The target is a Bacillales protein annotated as containing an extradiol ring-cleavage dioxygenase LigAB LigA subunit domain.

Target sequence: MNGYRINKFLFHLSQREEHQLLFLQGDANLFDDYDLEPEEREAILQCSVTRLHQEGVHPLLLMHLSLIHRMDIRELYRQGI

Starting binder: MDREALRRKLSALRRALDRGEYDEELAIEIARLIREALSRGESAEELAELAAEVLGGWAGRSLKIAIEFAEYNPRAIDHAIDFVREMKRFQ

Predicted starting complex, target first:
């Protein structure tokens, strides 16, 4: 796993609504744009916090990912996010 | 808490960031004020919205996330301080 690419992906995810929408829709092209390996994509999709932290992912990005994981697509649409 | 004082400090940090400067001492003081306000029972939602509104940009959104998560992780606001310094390279 490559912490640099994961941090970049998650940083953009935290800052860009376009990316958040694509992520929630399961758009695979989003991951492809960052050259993320299958193992890296799985860690992100499963919100594997301990593993991602071991690879050097910033704690604030992990907090944001955890918030996204708890708020699935249906919940976000119901709240108008 | 004096929300006006916090607003002034957030504005000053915003102006420094707009110049490409990171005033770490000011950021640490802002974090202390927010943490103190939370410990007194002030609304995390209101503080988070104030931070997002005044600081703005990606730094404001990041501090908002940290404040919202602070009830679950007291270190969250400390992480926001070094986040602004570290994530500039990914813009």
């Amino acid at each position: 796993m490559n912490g640099y690419r994961i941090n970049k992906f998650l940083f953009h995810l935290s800052q860009r609504e376009e990316h958040q929408l694509l992520f929630l829709q399961g758009d695979a092209n989003l991951f492809d744009d960052y050259d993320l390996e299958p193992e890296e994509r799985e860690a992100i999709l499963q919100c594997s916090v301990t593993r991602l932290h071991q690879e050097g992912v910033h704690p604030l990005l992990l907090m944001h990912l955890s918030l996204i994981h708890r708020m699935d697509i249906r919940e976000l649409y119901r709240q108008g996010i | 808490m004096d929300r006006e004082a916090l607003r002034r400090k957030l504005s000053a940090l915003r102006r420094a960031l707009d110049r490409g400067e990171y005033d770490e001492e000011l950021a640490i003081e802002i974090a202390r004020l927010i943490r103190e306000a939370l410990s007194r029972g002030e609304s995390a939602e209101e503080l988070a919205e104030l931070a997002a509104e005044v600081l703005g940009g990606w730094a404001g959104r990041s501090l908002k996330i940290a404040i919202e998560f602070a009830e679950y992780n007291p270190r969250a606001i400390d992480h926001a301080i070094d986040f602004v310094r570290e994530m500039k390279r990914f813009q």

All structures and binding effects here are model predictions, so experiments could tell a different story.

The first variant gives the binder serine in place of Ala59 (helix 4), glutamate in place of Arg89 and tyrosine in place of Phe90 (both helix 5). Only Phe90 has steady contacts, lying against the target's Tyr4, Asn7, Lys8 and Phe11 and hydrogen-bonding through backbone to His12. Under these mutations, predicted affinity hardly moves, so the start remains the running best. Tyr90 adds a hydrogen bond to the target's Asn7, but those to Gln15 and His58 disappear, perhaps cancelling the gain.

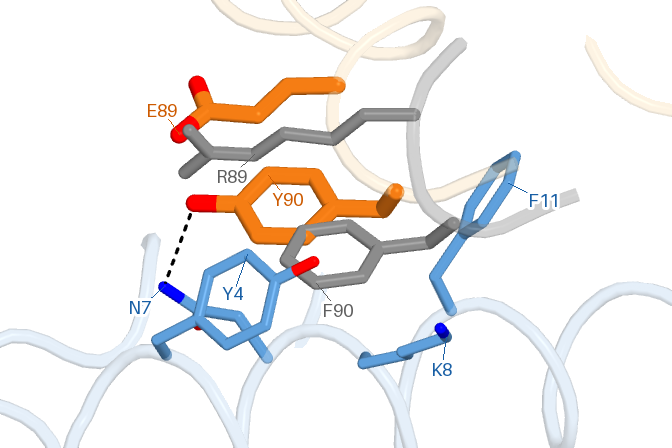
Tyrosine at 90 and glutamate at 89 near Tyr4, Asn7, Lys8 and Phe11, with old side chains gray, new ones orange and target residues blue. These views use one predicted model apiece and draw its polar contacts as dashes; the text follows the consensus of the predictions, so the two can differ.

Next come lysine in place of Arg61, glutamine in place of Ala66, glycine in place of Ala76 and asparagine in place of Phe90. The first three originals respectively hydrogen-bond to the target's Gln15, graze Leu60 and rest on Met63. Swapping these in is predicted to leave a far weaker binder. No reliable pose emerges; losing the ring at 90 is one suspect among four.

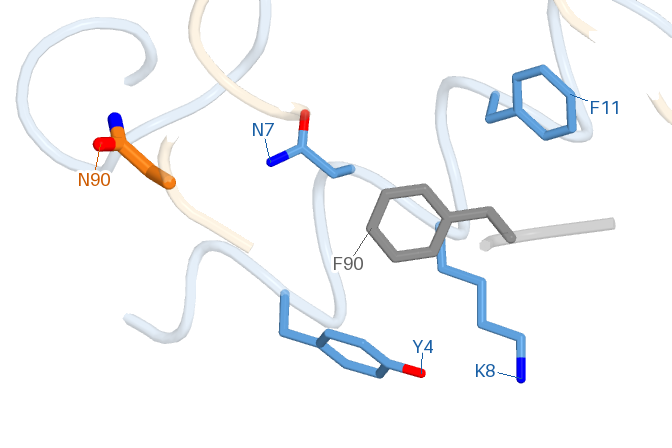
Asparagine at 90, overlaid on the earlier pose, by the target's Tyr4, Asn7, Lys8 and Phe11.

Another variant has valine in place of Phe83, tyrosine in place of Met87 and glutamate in place of the terminal Gln91. In helix 5, Phe83 and Met87 share the target's Phe11, His58 and Leu61, with Phe83 also reaching Leu60; Gln91 brushes Phe11. In silico, this should lower affinity. The docking is uncertain, but valine plausibly underfills this largely hydrophobic patch.

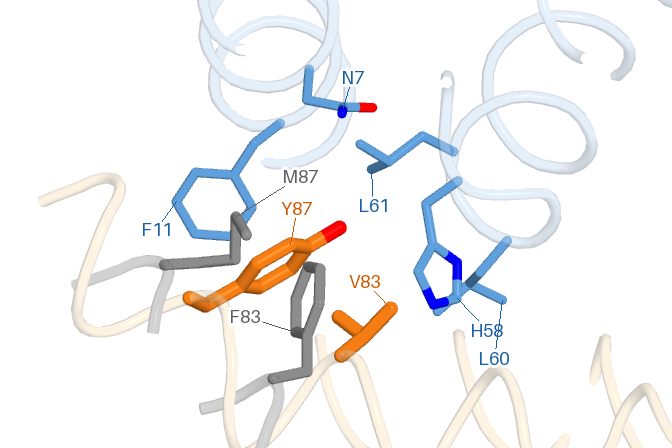
Valine at 83 and tyrosine at 87 by the target's Phe11, His58, Leu60 and Leu61.

Now take lysine in place of Trp58, methionine in place of Ala76 and methionine in place of Phe90. Trp58, in helix 4, lies against the target's Phe11 and Gln15. In this variant, predicted recognition is far poorer than in the running best. Without a trustworthy pose, the three effects cannot be separated.

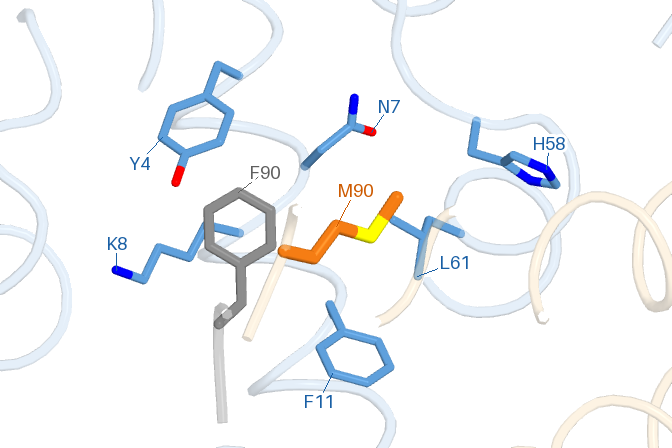
Methionine at 90 by the target's Tyr4, Asn7, Lys8 and Phe11.

A single mutation puts lysine in place of Ala66, which sits in helix 4 just within reach of the target's Leu60. The model estimates that this greatly diminishes binding. It cannot settle on a pose, and a long, charged side chain probably has no room beside this hydrophobic surface.

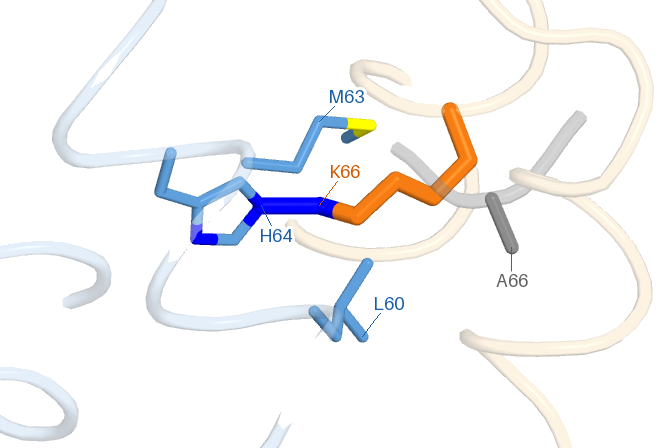
Lysine at 66 by the target's Leu60, Met63 and His64.

The next variant has asparagine in place of Ser62 and valine in place of Ile65 (helix 4), plus aspartate in place of His79 (helix 5). Ser62 skims the target's Gln15 and Leu60, Ile65 skims Leu60, His64 and Leu67, and His79 rests on Pro59. Under these mutations, predicted affinity moves upward, making this the running best. Asn62 hydrogen-bonds to the target's His64, Val65 meets Met63, and Asp79 lies against Pro59 and Leu60 with a backbone hydrogen bond to His58. Firmer contacts likely help, though no single mutation can be credited.

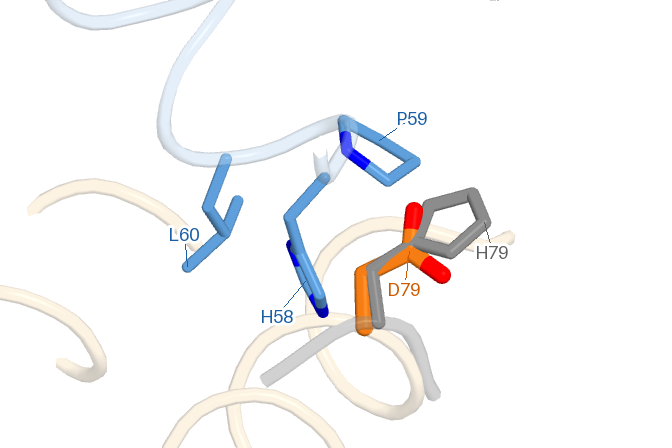
Aspartate at 79 by the target's His58, Pro59 and Leu60, with the old binder overlaid on the new pose.

On that background, tyrosine goes alone in place of Phe90, still seated against the target's Tyr4, Asn7, Lys8 and Phe11. Swapping it in is expected to leave a much weaker binder. The pose becomes unreliable, and contacts do not explain why one hydroxyl costs so much here.

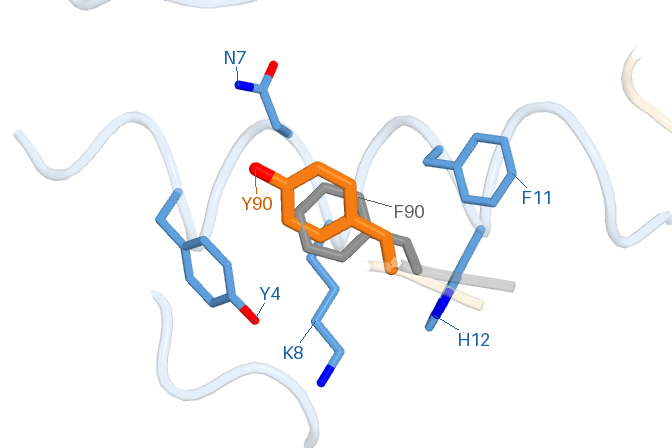
Tyrosine at 90 by the target's Tyr4, Asn7, Lys8, Phe11 and His12.

Tyrosine in place of Phe90 now comes with tyrosine in place of Asn73 and glutamate in place of Gln91. Asn73, in a loop, touches the target's Tyr77, and Gln91 grazes Phe11. In silico, the combination should lower affinity sharply. Tyr73 keeps the Tyr77 contact and Tyr90 bonds to the target's Asn7, but the binder's Tyr72 loses Tyr77 and its Asp79 loses His58 and Pro59, which may outweigh the new bond.

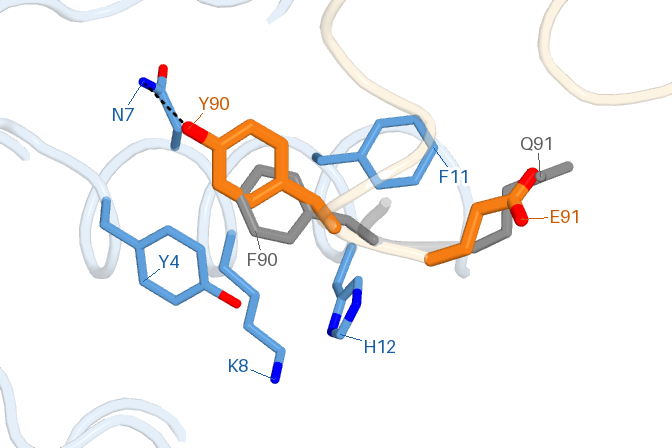
Tyrosine at 90 and glutamate at 91 by the target's Tyr4, Asn7, Lys8, Phe11 and His12.

Then come isoleucine in place of Phe69, phenylalanine in place of Arg75, glutamine in place of Asp82 and leucine in place of Arg89. Phe69, in helix 4, covers the target's Met63, Leu67 and Ile73. In helix 5, Arg75 hydrogen-bonds to the target's Ile81 backbone, Asp82 bonds to His58, and Arg89 grazes Tyr4. In this variant, computed recognition is far poorer. No dependable pose results, possibly because a ring and two hydrogen-bonding residues change together.

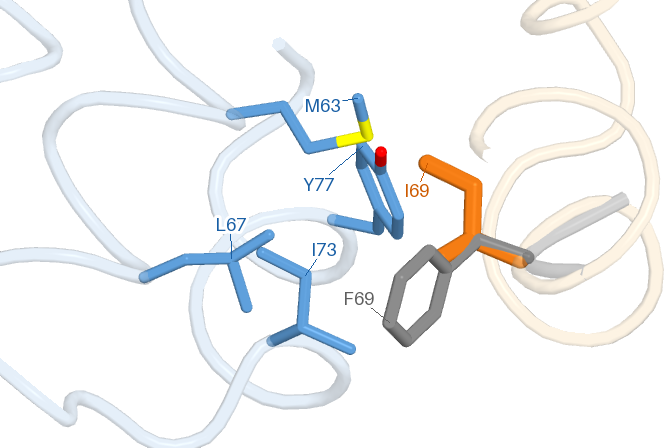
Isoleucine at 69, overlaid on the earlier pose, by the target's Met63, Leu67, Ile73 and Tyr77.

Next is alanine in place of Trp58, whose ring lies against the target's Phe11 and Gln15. The model estimates that this boosts binding, and it becomes the running best. Ala58 keeps both contacts, while the binder's Asn62 gains Gln15 and Leu60 and its Val65 reaches Leu67, although Asp79 and Glu86 lose some contact. Removing bulk may let helix 4 settle closer.

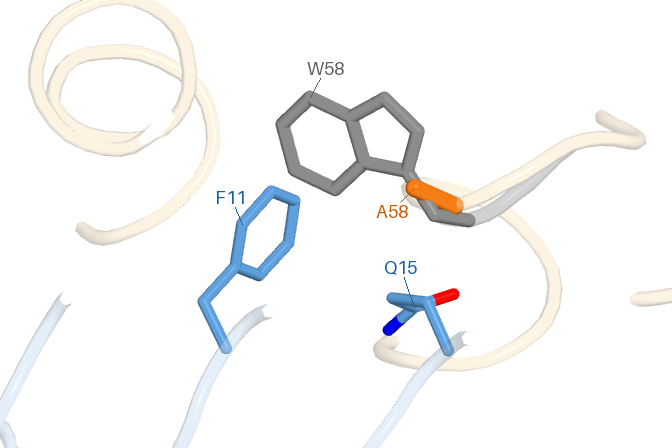
Alanine at 58 by the target's Phe11 and Gln15.

The following variant has serine in place of Ala59, tyrosine in place of Asn73, histidine in place of Glu86 and tyrosine in place of Phe90. Ala59 has no steady partner, Asn73 touches the target's Tyr77, Glu86 in helix 5 grazes His58, and Phe90 holds its usual site. Under these mutations, predicted affinity rises, and all four carry forward. Tyr73 shifts to the target's Met63, Tyr90 bonds to Asn7, and Asp79 regains Leu60; Ser59 and His86 add no new contact. Both tyrosines appeared in a much poorer variant, so their value seems to depend on the surrounding sequence.

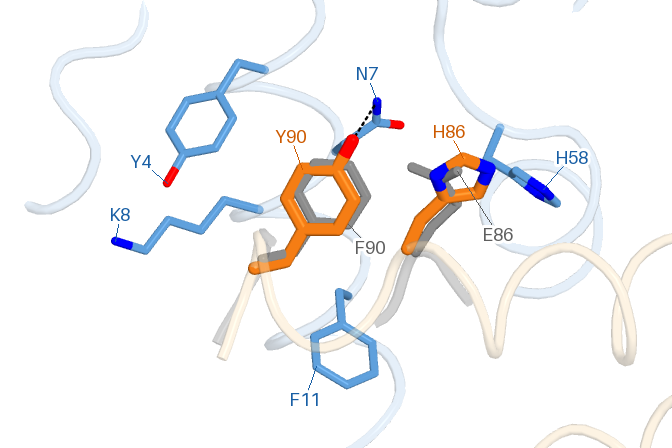
Tyrosine at 90 and histidine at 86 by the target's Tyr4, Asn7, Lys8, Phe11 and His58.

Now leucine goes in place of Glu68, a helix 4 residue without steady target contact. Swapping it in is predicted to leave about as good a binder, and the running best stands. Leucine finds no partner either, which likely explains the indifference.

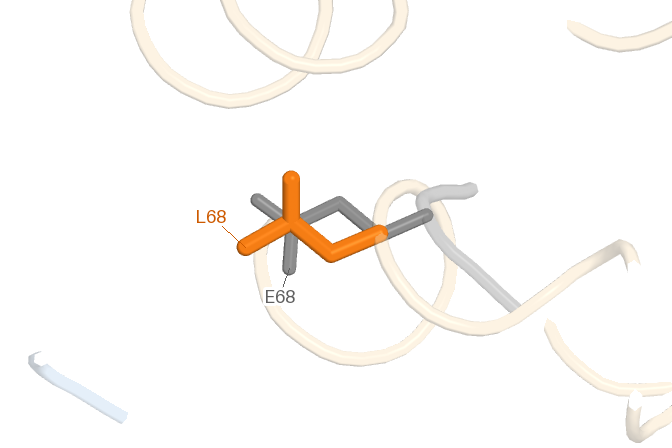
Leucine at 68, with no target residue close enough to draw.

Another variant has lysine in place of Arg61, histidine in place of Tyr73, leucine in place of Ala80 and valine in place of Gln91. Arg61 bonds to the target's Gln15 and Tyr73 rests on Met63, while Ala80 grazes Leu60 and Gln91 grazes Lys8, Phe11 and His12. In silico, these should lower affinity greatly. The placement is uncertain; crowding at 80 or lysine's shorter reach could contribute.

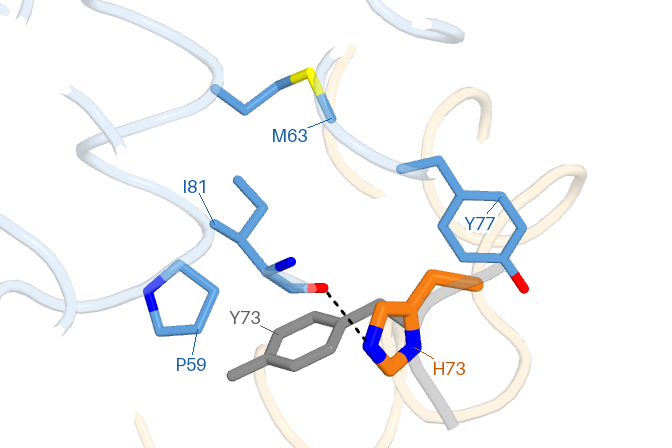
Histidine at 73 by the target's Pro59, Met63, Tyr77 and Ile81.

Then come methionine in place of Phe83, histidine in place of Tyr90 and methionine in place of Gln91. Phe83 and Tyr90 both press on the target's Phe11, which Gln91 only brushes. In this variant, predicted recognition is far poorer than in the running best. No convincing pose appears, perhaps because both large rings are replaced at once.

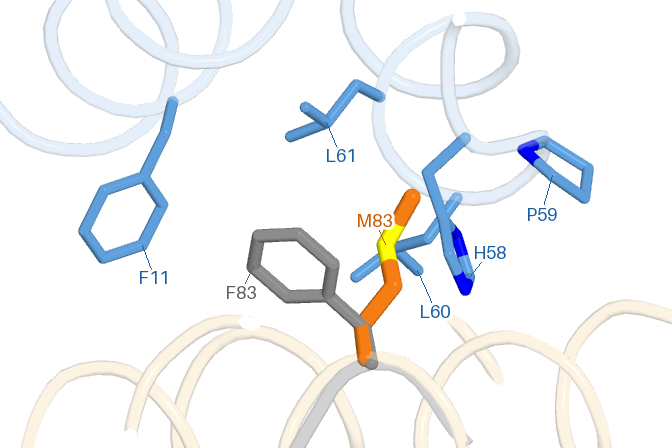
Methionine at 83, overlaid on the earlier pose, by the target's Phe11, His58, Leu60 and Leu61.

Next is valine in place of Ile67, a helix 4 residue with no steady target partner. The model estimates that this strongly diminishes binding. Val67 has no partner either, and the binder's Phe69 and Tyr73 even gain the target's Ile73. Contacts do not explain the drop, though Ile67 may support the binder's own fold.

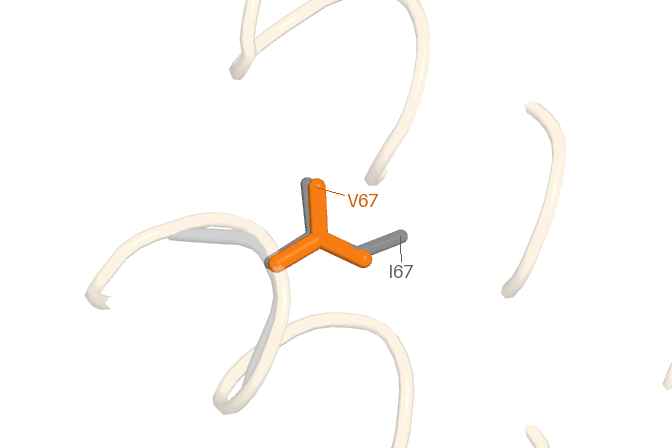
Valine at 67, with the old binder overlaid on the new pose and no target residue close enough to draw.

Leucine then goes in place of Tyr90, which lies against the target's Tyr4, Asn7, Lys8 and Phe11 and hydrogen-bonds to Asn7. Under this mutation, predicted affinity falls steeply. Leucine keeps the same neighbours but loses that bond. Since phenylalanine serves in earlier designs without a hydroxyl, the missing aromatic ring probably matters too.

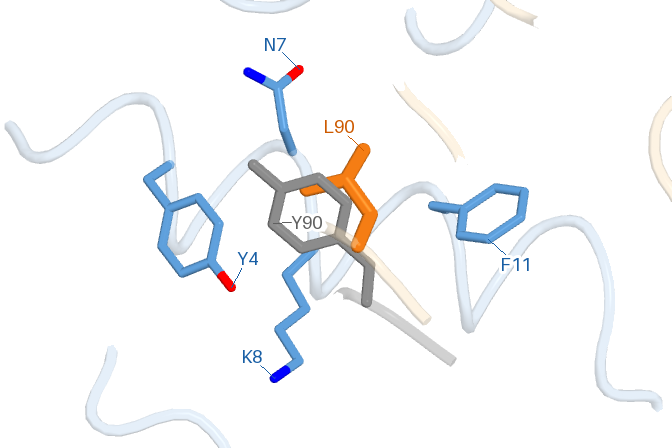
Leucine at 90 by the target's Tyr4, Asn7, Lys8 and Phe11.

Now take threonine in place of Asn62, asparagine in place of Tyr73 and glutamine in place of Asp79. Asn62 hydrogen-bonds to the target's Gln15 and His64, Tyr73 rests on Met63, and Asp79 covers Pro59 and Leu60. Swapping these in is expected to leave a far weaker binder. Thr62 loses both bonds, Gln79 loses the target's Leu60, and Asn73 trades Met63 for a bond to Tyr77, which apparently cannot compensate.

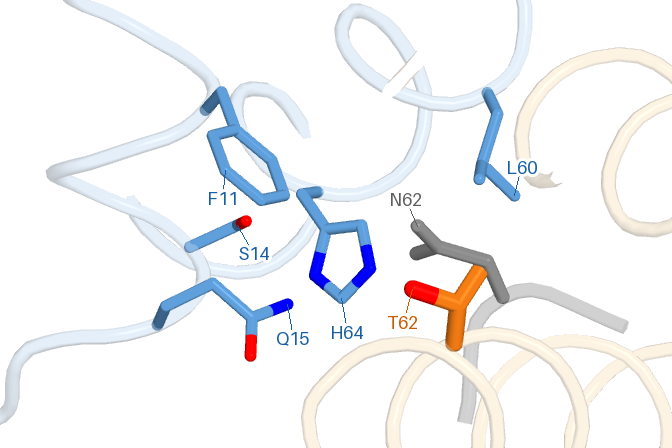
Threonine at 62 by the target's Gln15, Leu60 and His64.

Another variant has histidine in place of Asn62, leucine in place of Phe69 and serine in place of Gln91. Asn62 bridges the target's Gln15 and His64, Phe69 touches Leu67, and Gln91 skims His12. In silico, these should lower affinity sharply. Yet His62 keeps both bonds, Leu69 touches the target's Met63 and Leu67, and Ser91 gains a backbone bond to His12. Ala58 loses the target's Gln15, hinting at crowding, but the contacts explain little.

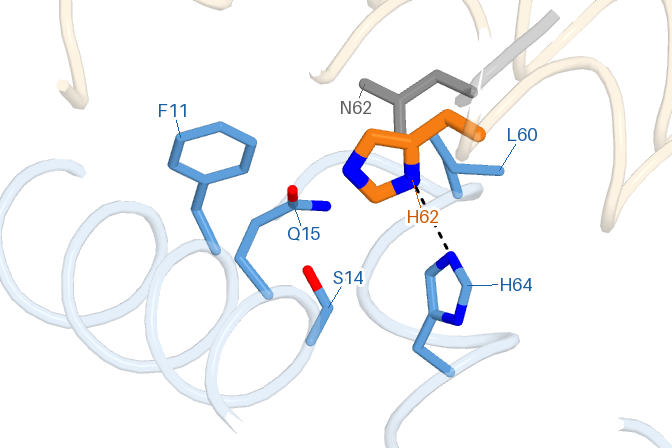
Histidine at 62 by the target's Gln15, Leu60 and His64.

Then come glycine in place of Ala58, leucine in place of Ala66, tryptophan in place of Phe69 and lysine in place of Arg89. Ala58 touches the target's Phe11 and Gln15, Ala66 grazes Met63, Phe69 meets Leu67, and Arg89 has a backbone hydrogen bond with Tyr4. In this variant, computed recognition is far poorer. The pose is unresolved; glycine may loosen helix 4 while the larger residues crowd it.

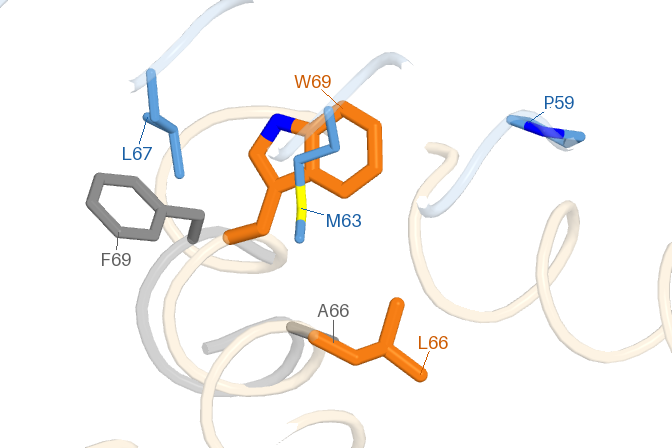
Tryptophan at 69 and leucine at 66, overlaid on the earlier pose, by the target's Pro59, Met63 and Leu67.

The overall best carries Ala58, Ser59, Asn62, Val65, Tyr73, Asp79, His86 and Tyr90. It is predicted to bind far better than the start, with a confidently modelled interface.

Final binder: MDREALRRKLSALRRALDRGEYDEELAIEIARLIREALSRGESAEELAELAAEVLGGASGRNLKVAIEFAEYYPRAIDDAIDFVRHMKRYQ

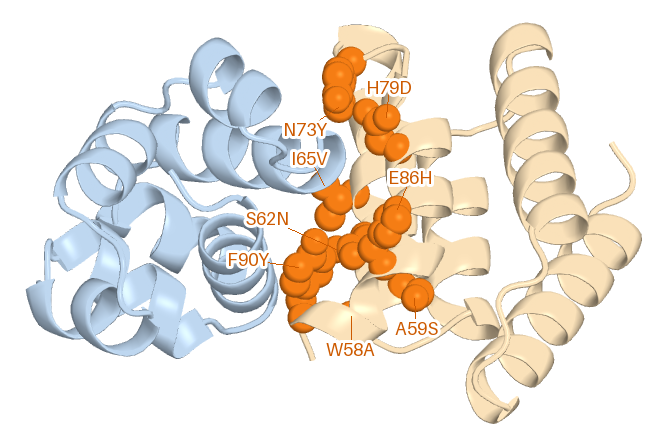
The whole final complex, target pale blue and binder pale orange, with side chains that differ from the start as orange spheres.

For this target, the predictions favor two aromatic anchors on the binder's helix 5: Phe83 against the target's Phe11, His58, Leu60 and Leu61, and a ring at 90 against Tyr4, Asn7, Lys8 and Phe11. Tyrosine suits 90 only in some backgrounds. Around them, Met87 covers the target's Phe11, Asp82 bonds to His58, and Asp79 lies on Pro59 and Leu60.

On helix 4, they favor alanine at 58 and 66, with Arg61 and Asn62 bonding to the target's Gln15 and Asn62 also reaching His64. The binder's Val65, Phe69 and loop residue Tyr73 supply hydrophobic cover for the target's Met63 and Leu67. Most of these preferences come from combined mutations and remain tentative. The clearest things to avoid, each predicted to be costly alone, are lysine at 66, leucine at 90 and valine at 67, even though that last position makes no steady contact with the target.